Mutating a nanobody against a NADAR domain

The target is a NADAR domain-containing protein from a bacterium of the Terrabacteria group. Its site is a largely helical surface that mixes hydrophobic and charged side chains. The binder is a 123-residue nanobody, and both chains are numbered sequentially, with no antibody numbering scheme.

Target sequence: MSGSVGEPRSVEEVRALEERGHHLKYVYFWGHQPGPGGQACLSQWWESPFTVDDVTFRTAEHWMMAQKARLFGDEEAFTRILAAPHPKAAKDLGQKVRGFDEATWVDHRFEIVTAGNVAKFGQDSTLREYLLGTGSRVLVEASPRDRIWGIGLAADDDRAASPSQWLGLNLLGFALMEARGRLAAAAT

Starting nanobody: QVQLVESGGGLVQAGGSLRLSCAASGRTFIILSMGWFRQAPGKERESVAAISTIDNRAHYADSVKGRFTISRDNSKNTVYLQMNSLKPEDTAVYYCAAGVAFSKLREERYDYWGQGTQVTVSS

Computed backbone of the complex, before any changes:
Amino acid sequence: MSGSVGEPRSVEEVRALEERGHHLKYVYFWGHQPGPGGQACLSQWWESPFTVDDVTFRTAEHWMMAQKARLFGDEEAFTRILAAPHPKAAKDLGQKVRGFDEATWVDHRFEIVTAGNVAKFGQDSTLREYLLGTGSRVLVEASPRDRIWGIGLAADDDRAASPSQWLGLNLLGFALMEARGRLAAAAT
Amino acid sequence: QVQLVESGGGLVQAGGSLRLSCAASGRTFIILSMGWFRQAPGKERESVAAISTIDNRAHYADSVKGRFTISRDNSKNTVYLQMNSLKPEDTAVYYCAAGVAFSKLREERYDYWGQGTQVTVSS
């Protein structure tokens, strides 16, 4: 299978590929603390500044929350998020964005997170090499608490090995895979 | 709440070039997409090119790929359409549009429209 065209973008597509007999390989990541495998850089909270339109974002979390503020026209929240001293503060400010509408956020959040990760991984050669080096593996955020961006299961939970038993959408994993495909295409 | 003003249209011979500009003003903070559309006499308006304001990803109609380039000023609020190798079939009124969503080439996803600028390509 080729890069971005043949790769799954949802849990349903992962399950369908397995049902057709494809042998998928996985990278599980959780948390932003450095470890021997290097996968912590996949976290939205990993400290790696990147710049878009002359604005610098300290982490992909700052990016996501800033674009949420922009989507809902909350300029005050946007400014405060850019100034946030760490990703937890950015997340907390993002939860207070005025004018929030869940349906609108759901419709835009995947593309927002994808765009931020293209910039993050595209602007640092070490990060780019790591992400491209994951090949065609399915990237899985093994967060026991996050059922939107992760699978709602820790990596050591027996159910994490079976996509049919995942409790979450794994949107961060799929957004990282889409970013990987875009960066691979740009390199050719 | 958003105003769009096109400029740069005119008369040009086939094979020539033109550069259209579109300046956005007002509540531009909320714009996530900008694009160019065109309408020739007696035809429906069709998409030409679009650009995302967050990552500058561009999309083109098949009829203009390789000839037209959409771009943004780094200071934002202005988009350009560089039109090269122009053909008589490119004759149309060109409209700038802006959307508060990731609209790509989907005309119905654009919320604000300019008044248009005429491009005439003579043989």
């Amino acid at each position: 299978m080729s890069g971005s065209v043949g790769e799954p973008r949802s849990v349903e597509e992962v399950r369908a590929l397995e049902e057709r007999g494809h042998h998928l390989k996985y990278v599980y990541f959780w948390g932003h603390q450095p470890g021997p495998g290097g996968q912590a850089c996949l976290s939205q909270w990993w400290e790696s500044p990147f710049t878009v339109d002359d604005v610098t974002f300290r982490t992909a979390e700052h990016w996501m929350m800033a674009q949420k503020a922009r989507l809902f026209g909350d300029e005050e929240a946007f400014t405060r998020i850019l100034a946030a001293p760490h990703p937890k503060a950015a997340k907390d400010l993002g939860q207070k964005v005025r004018g929030f509408d869940e349906a609108t956020w759901v419709d835009h959040r995947f593309e927002i997170v994808t765009a931020g990760n293209v910039a993050k991984f595209g602007q640092d050669s070490t990060l780019r090499e790591y992400l491209l080096g994951t090949g065609s593996r399915v990237l899985v955020e093994a967060s026991p608490r996050d059922r939107i961006w992760g699978i709602g299961l820790a990596a050591d939970d027996d159910r994490a090995a079976s996509p049919s038993q995942w409790l979450g959408l794994n949107l961060l994993g799929f957004a990282l895979m889409e970013a990987r495909g875009r960066l691979a295409a740009a390199a050719t | 709440q958003v105003q769009l003003v096109e400029s740069g249209g005119g008369l040009v011979q086939a094979g020539g070039s033109l550069r259209l500009s579109c300046a956005a003003s007002g509540r531009t903070f909320i714009i996530l997409s900008m694009g160019w559309f065109r309408q020739a006499p007696g035809k429906e308006r069709e998409s030409v090119a679009a650009i995302s304001t967050i990552d500058n990803r561009a999309h083109y109609a098949d009829s203009v790929k390789g000839r037209f380039t959409i771009s943004r000023d780094n200071s934002k609020n202005t988009v350009y359409l560089q039109m090269n190798s122009l053909k008589p079939e490119d004759t149309a009124v060109y409209y700038c549009a802006a959307g508060v969503a990731f609209s790509k080439l989907r005309e119905e996803r654009y919320d604000y429209w300019g008044q248009g600028t005429q491009v005439t390509v003579s043989s």

At the outset, the binder's CDR1 lies against target Arg70 and the stretch from Gly73 to Phe78. CDR2 reaches target Trp63, Ala115 and Arg182, and CDR3 meets the helix carrying target His108, Glu111 and Ile112. Every structure and every verdict on binding here is computed, not measured. Each trial makes one mutation in the running best, initially the starting nanobody.

In the first trial, the complex with the binder bearing p.Phe29Leu is likely looser than with the running best. Binder Phe29, in CDR1, nestles among target Ala69, Arg70, Gly73, Asp74, Glu75 and Phe78, while its backbone hydrogen-bonds to Arg70. The leucine variant cannot be placed reliably. Leucine is still hydrophobic, but presumably lacks the broad, flat face this patch suits.

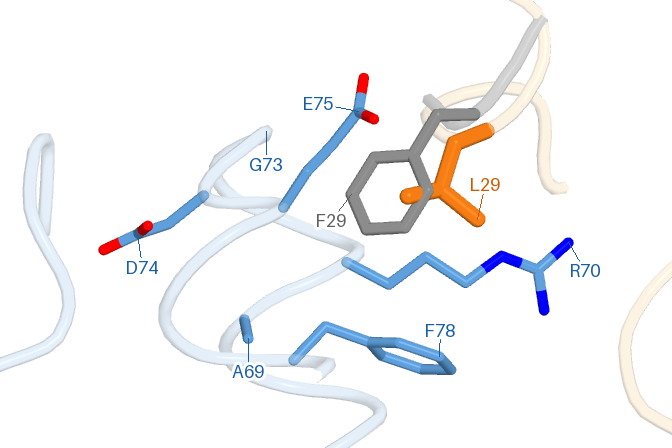
p.Phe29Leu overlaid on the earlier pose near target Arg70, Glu75 and Phe78, with the old side chain gray, the new one orange and target residues blue. Only one of the repeated predictions is pictured each time, with dashes for its possible hydrogen bonds; the description keeps to bonds found in a majority of the models.

Bearing p.Arg27Ile, the binder is predicted to bind less strongly. Its Arg27, also in CDR1, only grazes target Gly73, yet with isoleucine no convincing docking emerges. So light a contact does not explain the loss, though a positive charge may be useful near the target's acidic Asp74 and Glu75.

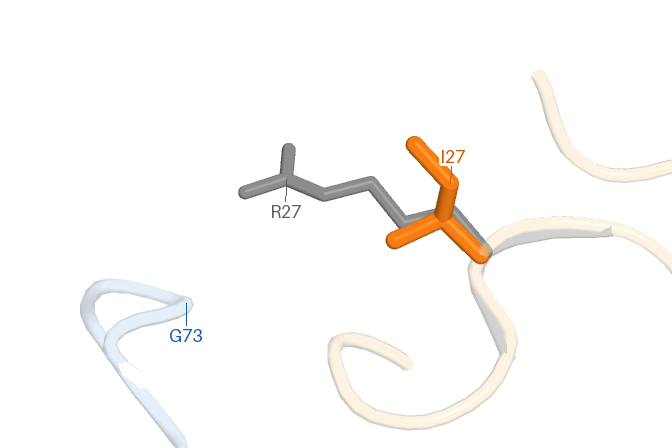
p.Arg27Ile overlaid on the earlier pose beside target Gly73.

p.Phe102Asn is worth a look, because it is expected to impair binding. Binder Phe102, in CDR3, rests on target His108, Glu111 and Ile112, and the asparagine variant has no dependable pose. A small polar amide is probably a poor cover for the nonpolar parts of those side chains.

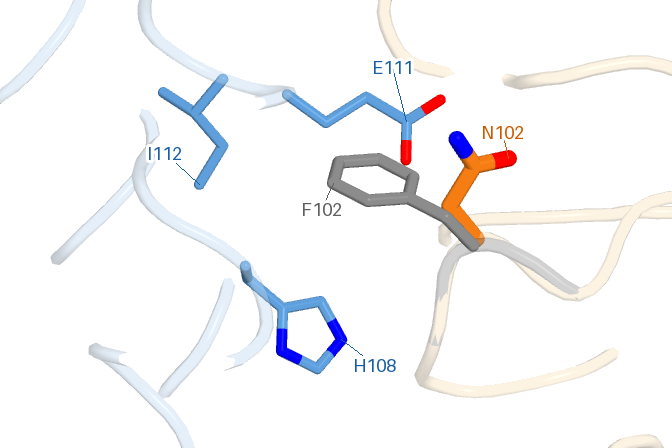
p.Phe102Asn overlaid on the earlier pose near target His108, Glu111 and Ile112.

When it comes to p.Asp55Gln, predicted binding gets worse. Binder Asp55, in CDR2, sits against target Ala115, and with glutamine the binder's placement becomes uncertain. The mutation both lengthens the side chain and removes a negative charge near target Arg182, and either could matter.

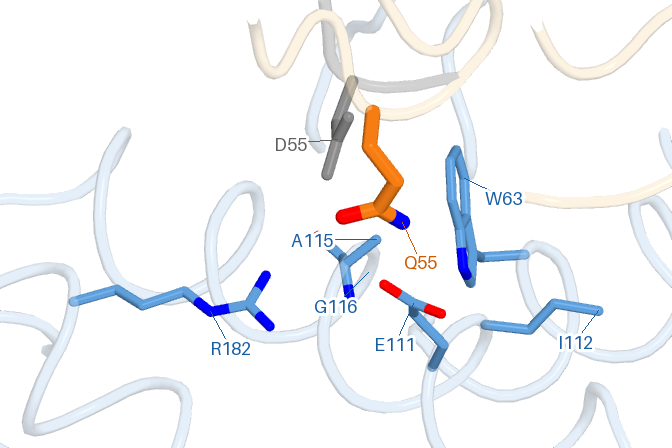
p.Asp55Gln overlaid on the earlier pose near target Glu111, Ala115 and Arg182.

With p.Ile30Pro, the binder is predicted to grip the target less well. Its Ile30 just brushes target Arg70 and Gly73, and the proline variant finds no well-defined position. Proline may distort CDR1 at a sensitive spot, since the backbones of binder Phe29 and Ile31, on either side, both hydrogen-bond to target Arg70.

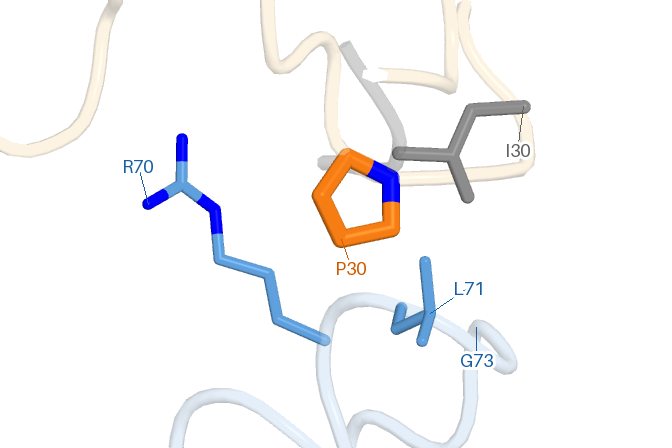
p.Ile30Pro overlaid on the earlier pose near target Arg70, Leu71 and Gly73.

The complex with the binder bearing p.Phe102Ile is likely far tighter than with the running best. Isoleucine keeps the phenylalanine's packing on target His108 and Glu111, gives up Ile112, and adds a backbone hydrogen bond to His108. A compact, branched hydrophobe may seat CDR3 against this helix better than either a large ring or a polar amide. The mutation is carried forward.

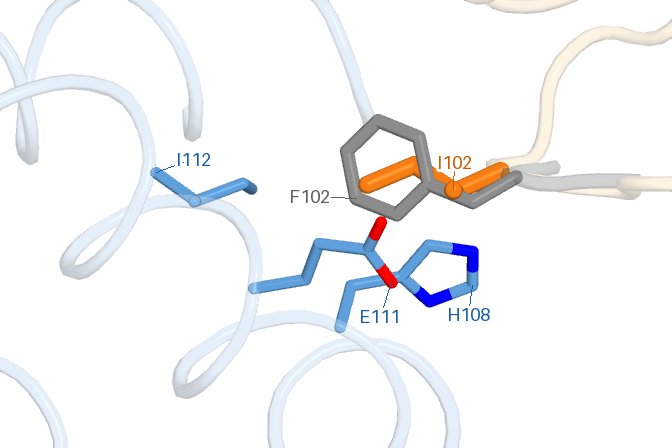
p.Phe102Ile with target His108, Glu111 and Ile112.

Bearing p.Ala101Gly, the binder is expected to bind more strongly. Its Ala101, in CDR3, only skims target His108, and glycine lightly touches both His108 and Leu71. Elsewhere, binder Arg27 gains a salt bridge with target Glu75, and binder Ile54 reaches target Ala115. Removing the methyl group may give the loop room or flexibility to settle. Gly101 joins Ile102 in the running best.

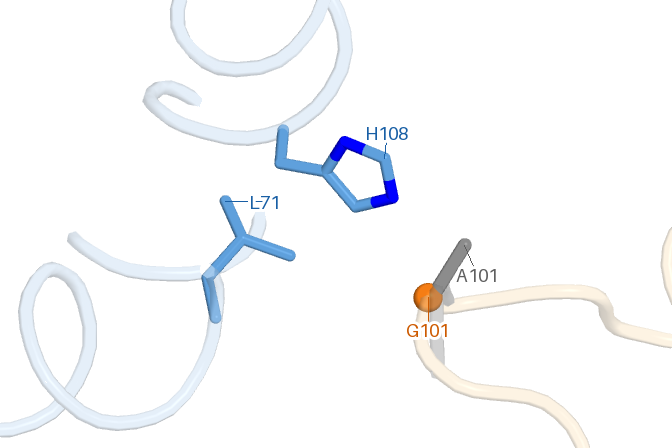
p.Ala101Gly with target Leu71 and His108.

p.Leu32Lys, for its part, is predicted to impair binding severely. Binder Leu32, in CDR1, leans on target Arg70, whereas the lysine variant yields no trustworthy complex. Replacing a hydrophobic contact with a positive charge next to an arginine plausibly costs packing and adds repulsion.

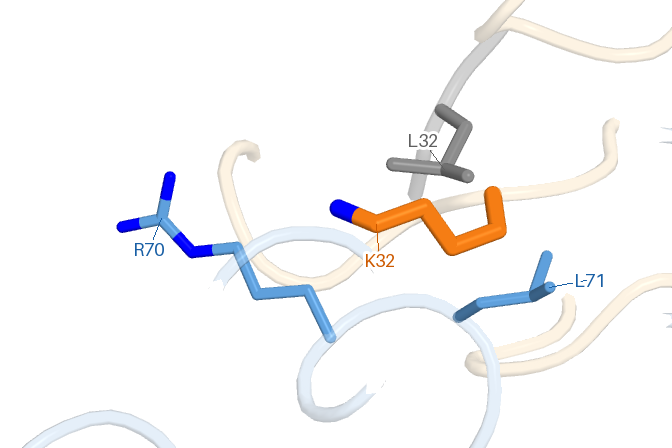
p.Leu32Lys with target Arg70 and Leu71.

As for p.Ile102Phe, which restores the original residue beside the new glycine, predicted binding gets much worse. Phenylalanine keeps the backbone hydrogen bond to target His108, packs on His108 and Glu111, and adds Ile112. Binder Ile54, however, loses target Ile112 and Ala115. The hydrogen bond alone therefore cannot account for isoleucine's advantage, and the ring may gain its extra contact at CDR2's expense.

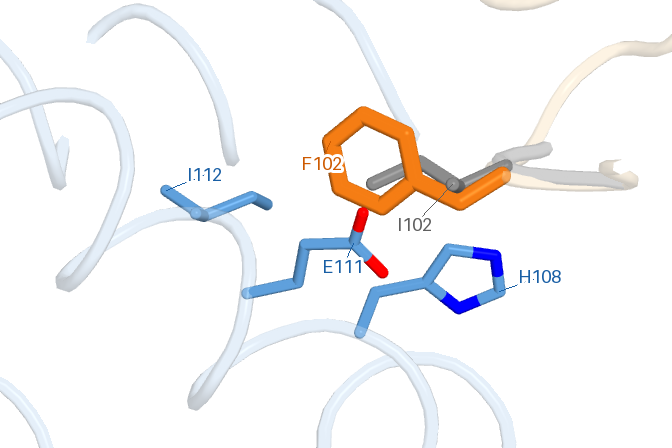
p.Ile102Phe with target His108, Glu111 and Ile112.

With p.Asn56Val, the binder's modelled grip is far weaker. Its Asn56, in CDR2, makes only glancing contact with target Asp53, and valine makes no lasting contact at all. The binder also loses its Arg27 salt bridge to target Glu75, its Phe29 contact with target Asp74 and its Asp55 contact with target Ala115. Such scattered losses suggest that asparagine supports a loop shape that the branched valine disturbs.

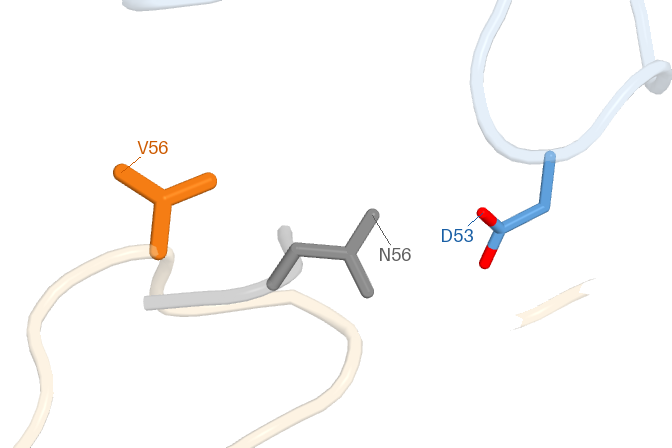
p.Asn56Val beside target Asp53.

The complex with the binder bearing p.Ile54Trp is likely much looser than with the running best. Binder Ile54 fits against a hydrophobic patch formed by target Trp63, Ile112 and Ala115. With tryptophan there is no credible pose, probably because the indole is too large for the space between these helices.

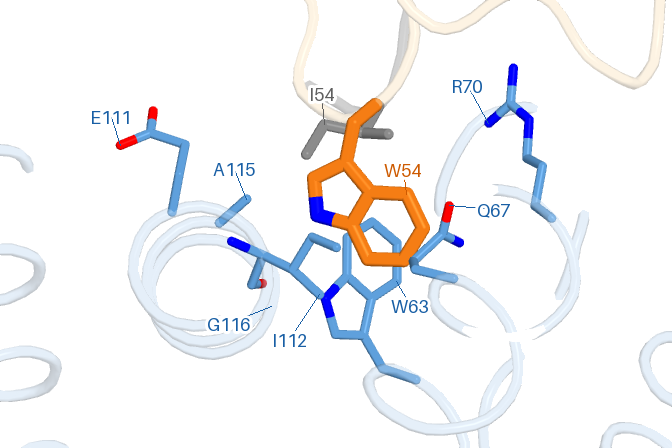
p.Ile54Trp overlaid on the earlier pose near target Trp63, Ile112 and Ala115.

Bearing p.Asp55Tyr, the binder is predicted to bind far less strongly. In the running best, its Asp55 touches target Ala115 and forms a salt bridge with Arg182, despite lying close to the like-charged Glu111. The tyrosine variant cannot be positioned with any assurance. Like glutamine, tyrosine is larger and neutral, so this spot seems to want shortness, negative charge or both.

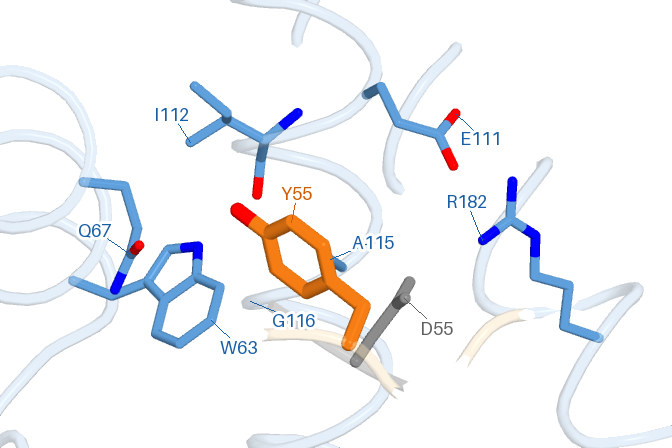
p.Asp55Tyr overlaid on the earlier pose near target Glu111, Ala115 and Arg182.

p.Phe29Met also merits a look, as it is expected to impair binding sharply. Binder Phe29 here spans target Arg70, Gly73, Asp74, Glu75 and Phe78, with its backbone bonded to Arg70. Methionine leaves the docking unresolved. As with leucine, a nonpolar chain appears to be no substitute for the rigid ring.

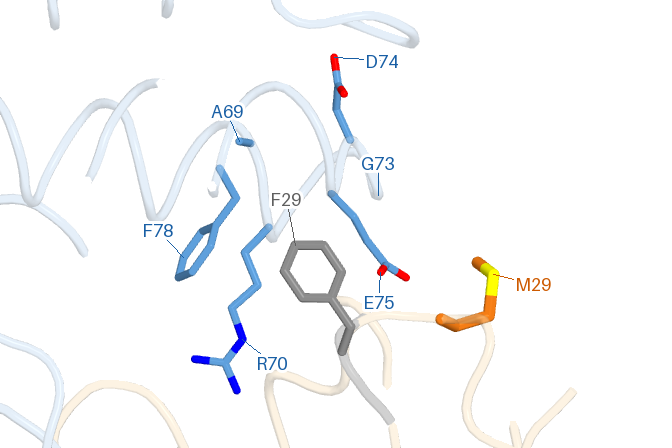
p.Phe29Met overlaid on the earlier pose near target Arg70, Glu75 and Phe78.

When it comes to p.Phe29Tyr, predicted binding gets far worse. Tyrosine retains the backbone hydrogen bond to target Arg70 and adds one to the backbone of Glu75, but of the phenylalanine's packing partners it keeps only Glu75. Binder Arg27 loses its salt bridge too. Accommodating the hydroxyl probably displaces the ring, and the new bond does not repay the lost packing.

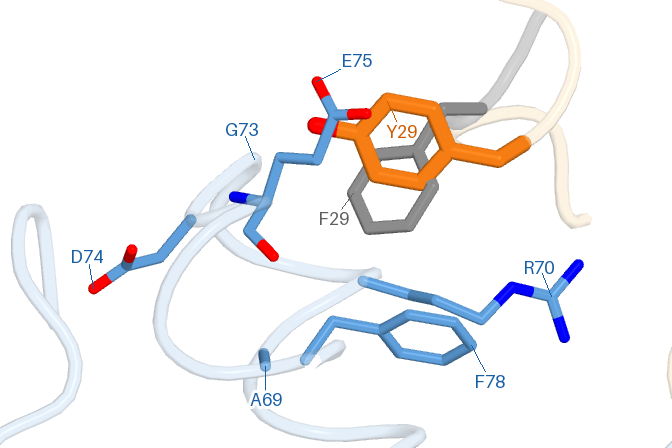
p.Phe29Tyr with target Arg70, Gly73, Asp74, Glu75 and Phe78.

With p.Ile30Met, the binder is predicted to grip about the same. Methionine rests on target Gly73, where isoleucine only grazed Gly73 and Arg70. Binder Phe29 gains target Ala69, and binder Ile54 trades target Ala115 for Gln67, while the salt bridge from binder Arg27 disappears. These shifts apparently balance out, and the running best keeps Ile30.

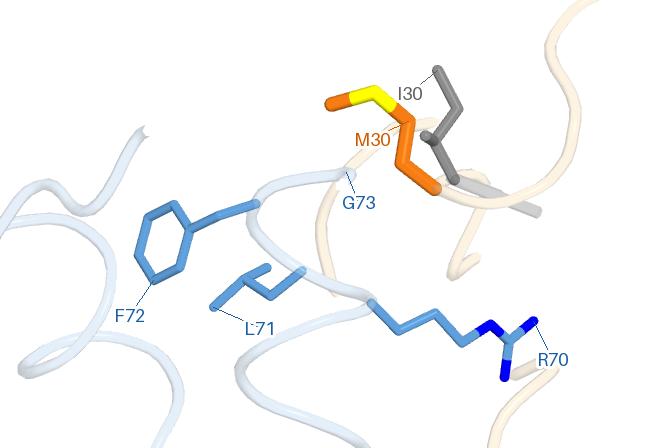
p.Ile30Met with target Arg70, Leu71 and Gly73.

The complex with the binder bearing p.Ile102Pro is likely far looser than with the running best. Binder Ile102 packs on target His108 and Glu111 and hydrogen-bonds to His108 through its backbone, whereas the proline variant has no reliable placement. Proline restricts the backbone and lacks an amide hydrogen, so it may spoil both the loop's shape and that bond.

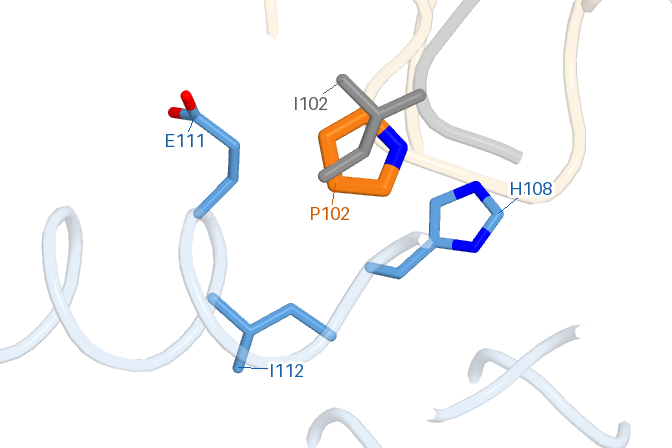
p.Ile102Pro overlaid on the earlier pose near target His108, Glu111 and Ile112.

Bearing p.Ile30Asn, the binder is predicted to bind more strongly. Asparagine brushes target Arg70 and Gly73 as isoleucine did, and also Leu71. Yet binder Arg27 loses its salt bridge to target Glu75 and its hydrogen bond to the Gly73 backbone, and binder Ile54 leaves target Ala115. The contacts do not explain the gain, although a small polar residue may suit this lightly engaged position. Asn30 is carried forward.

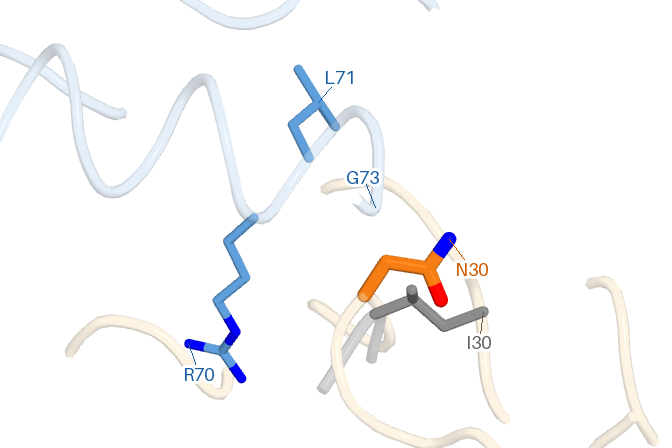
p.Ile30Asn with target Arg70, Leu71 and Gly73.

p.Ile54Thr is of interest because it is expected to impair binding greatly. Binder Ile54 now lies against target Trp63, Gln67 and Ile112, and with threonine no clear pose emerges. Threonine keeps the branching but is smaller and polar. Taken with tryptophan, this suggests that the patch needs a hydrophobe of about isoleucine's size.

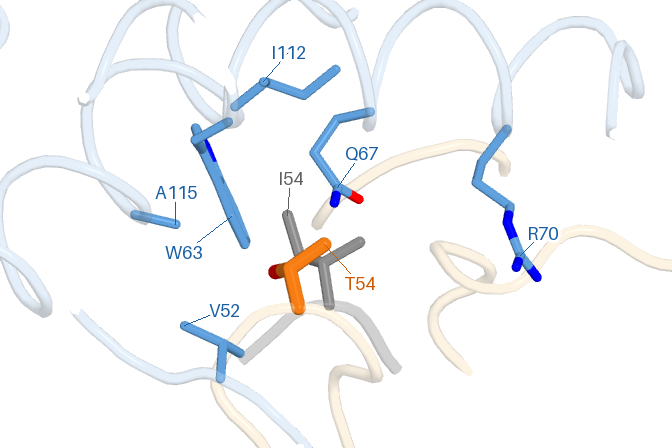
p.Ile54Thr overlaid on the earlier pose near target Trp63, Gln67 and Ile112.

The best design overall carries p.Ile30Asn + p.Ala101Gly + p.Phe102Ile. It is predicted to bind far better than the starting nanobody, and its modelled interface is well defined.

Final nanobody: QVQLVESGGGLVQAGGSLRLSCAASGRTFNILSMGWFRQAPGKERESVAAISTIDNRAHYADSVKGRFTISRDNSKNTVYLQMNSLKPEDTAVYYCAAGVGISKLREERYDYWGQGTQVTVSS

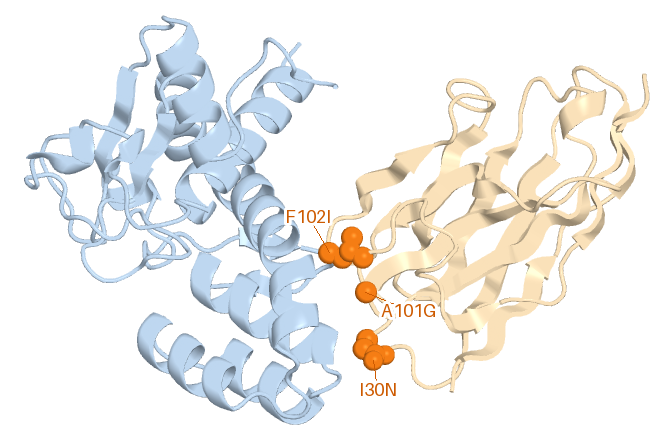
The whole final complex, with the target pale blue, the binder pale orange and the side chains that differ from the start as orange spheres.

What the predictions favor against this target is a close hydrophobic fit from each of the three loops. In CDR1, that means phenylalanine at binder position 29, covering the target from Arg70 to Phe78, and leucine at 32, against target Arg70 and Leu71. In CDR2, it means isoleucine at 54, against target Trp63, Gln67 and Ile112. In CDR3, it means isoleucine at 102, against target His108 and Glu111, with glycine before it.

Around these, the predictions favor keeping the binder's Arg27, Asp55 and Asn56, and placing asparagine at 30. The salt bridge from binder Arg27 appears dispensable, since the best design lacks it. Target Arg70 takes hydrogen bonds from binder Thr53 and the backbones of binder Phe29 and Ile31. Salt bridges join binder Arg72 to target Asp53 and binder Arg109 to target Asp107, though neither was tested by mutation.

The predictions argue against leucine, methionine or tyrosine at binder position 29, a positive charge at 32, a much larger or a small polar residue at 54, larger neutral residues at 55, and valine at 56. They also disfavor proline at 30 or 102, and asparagine or phenylalanine at 102.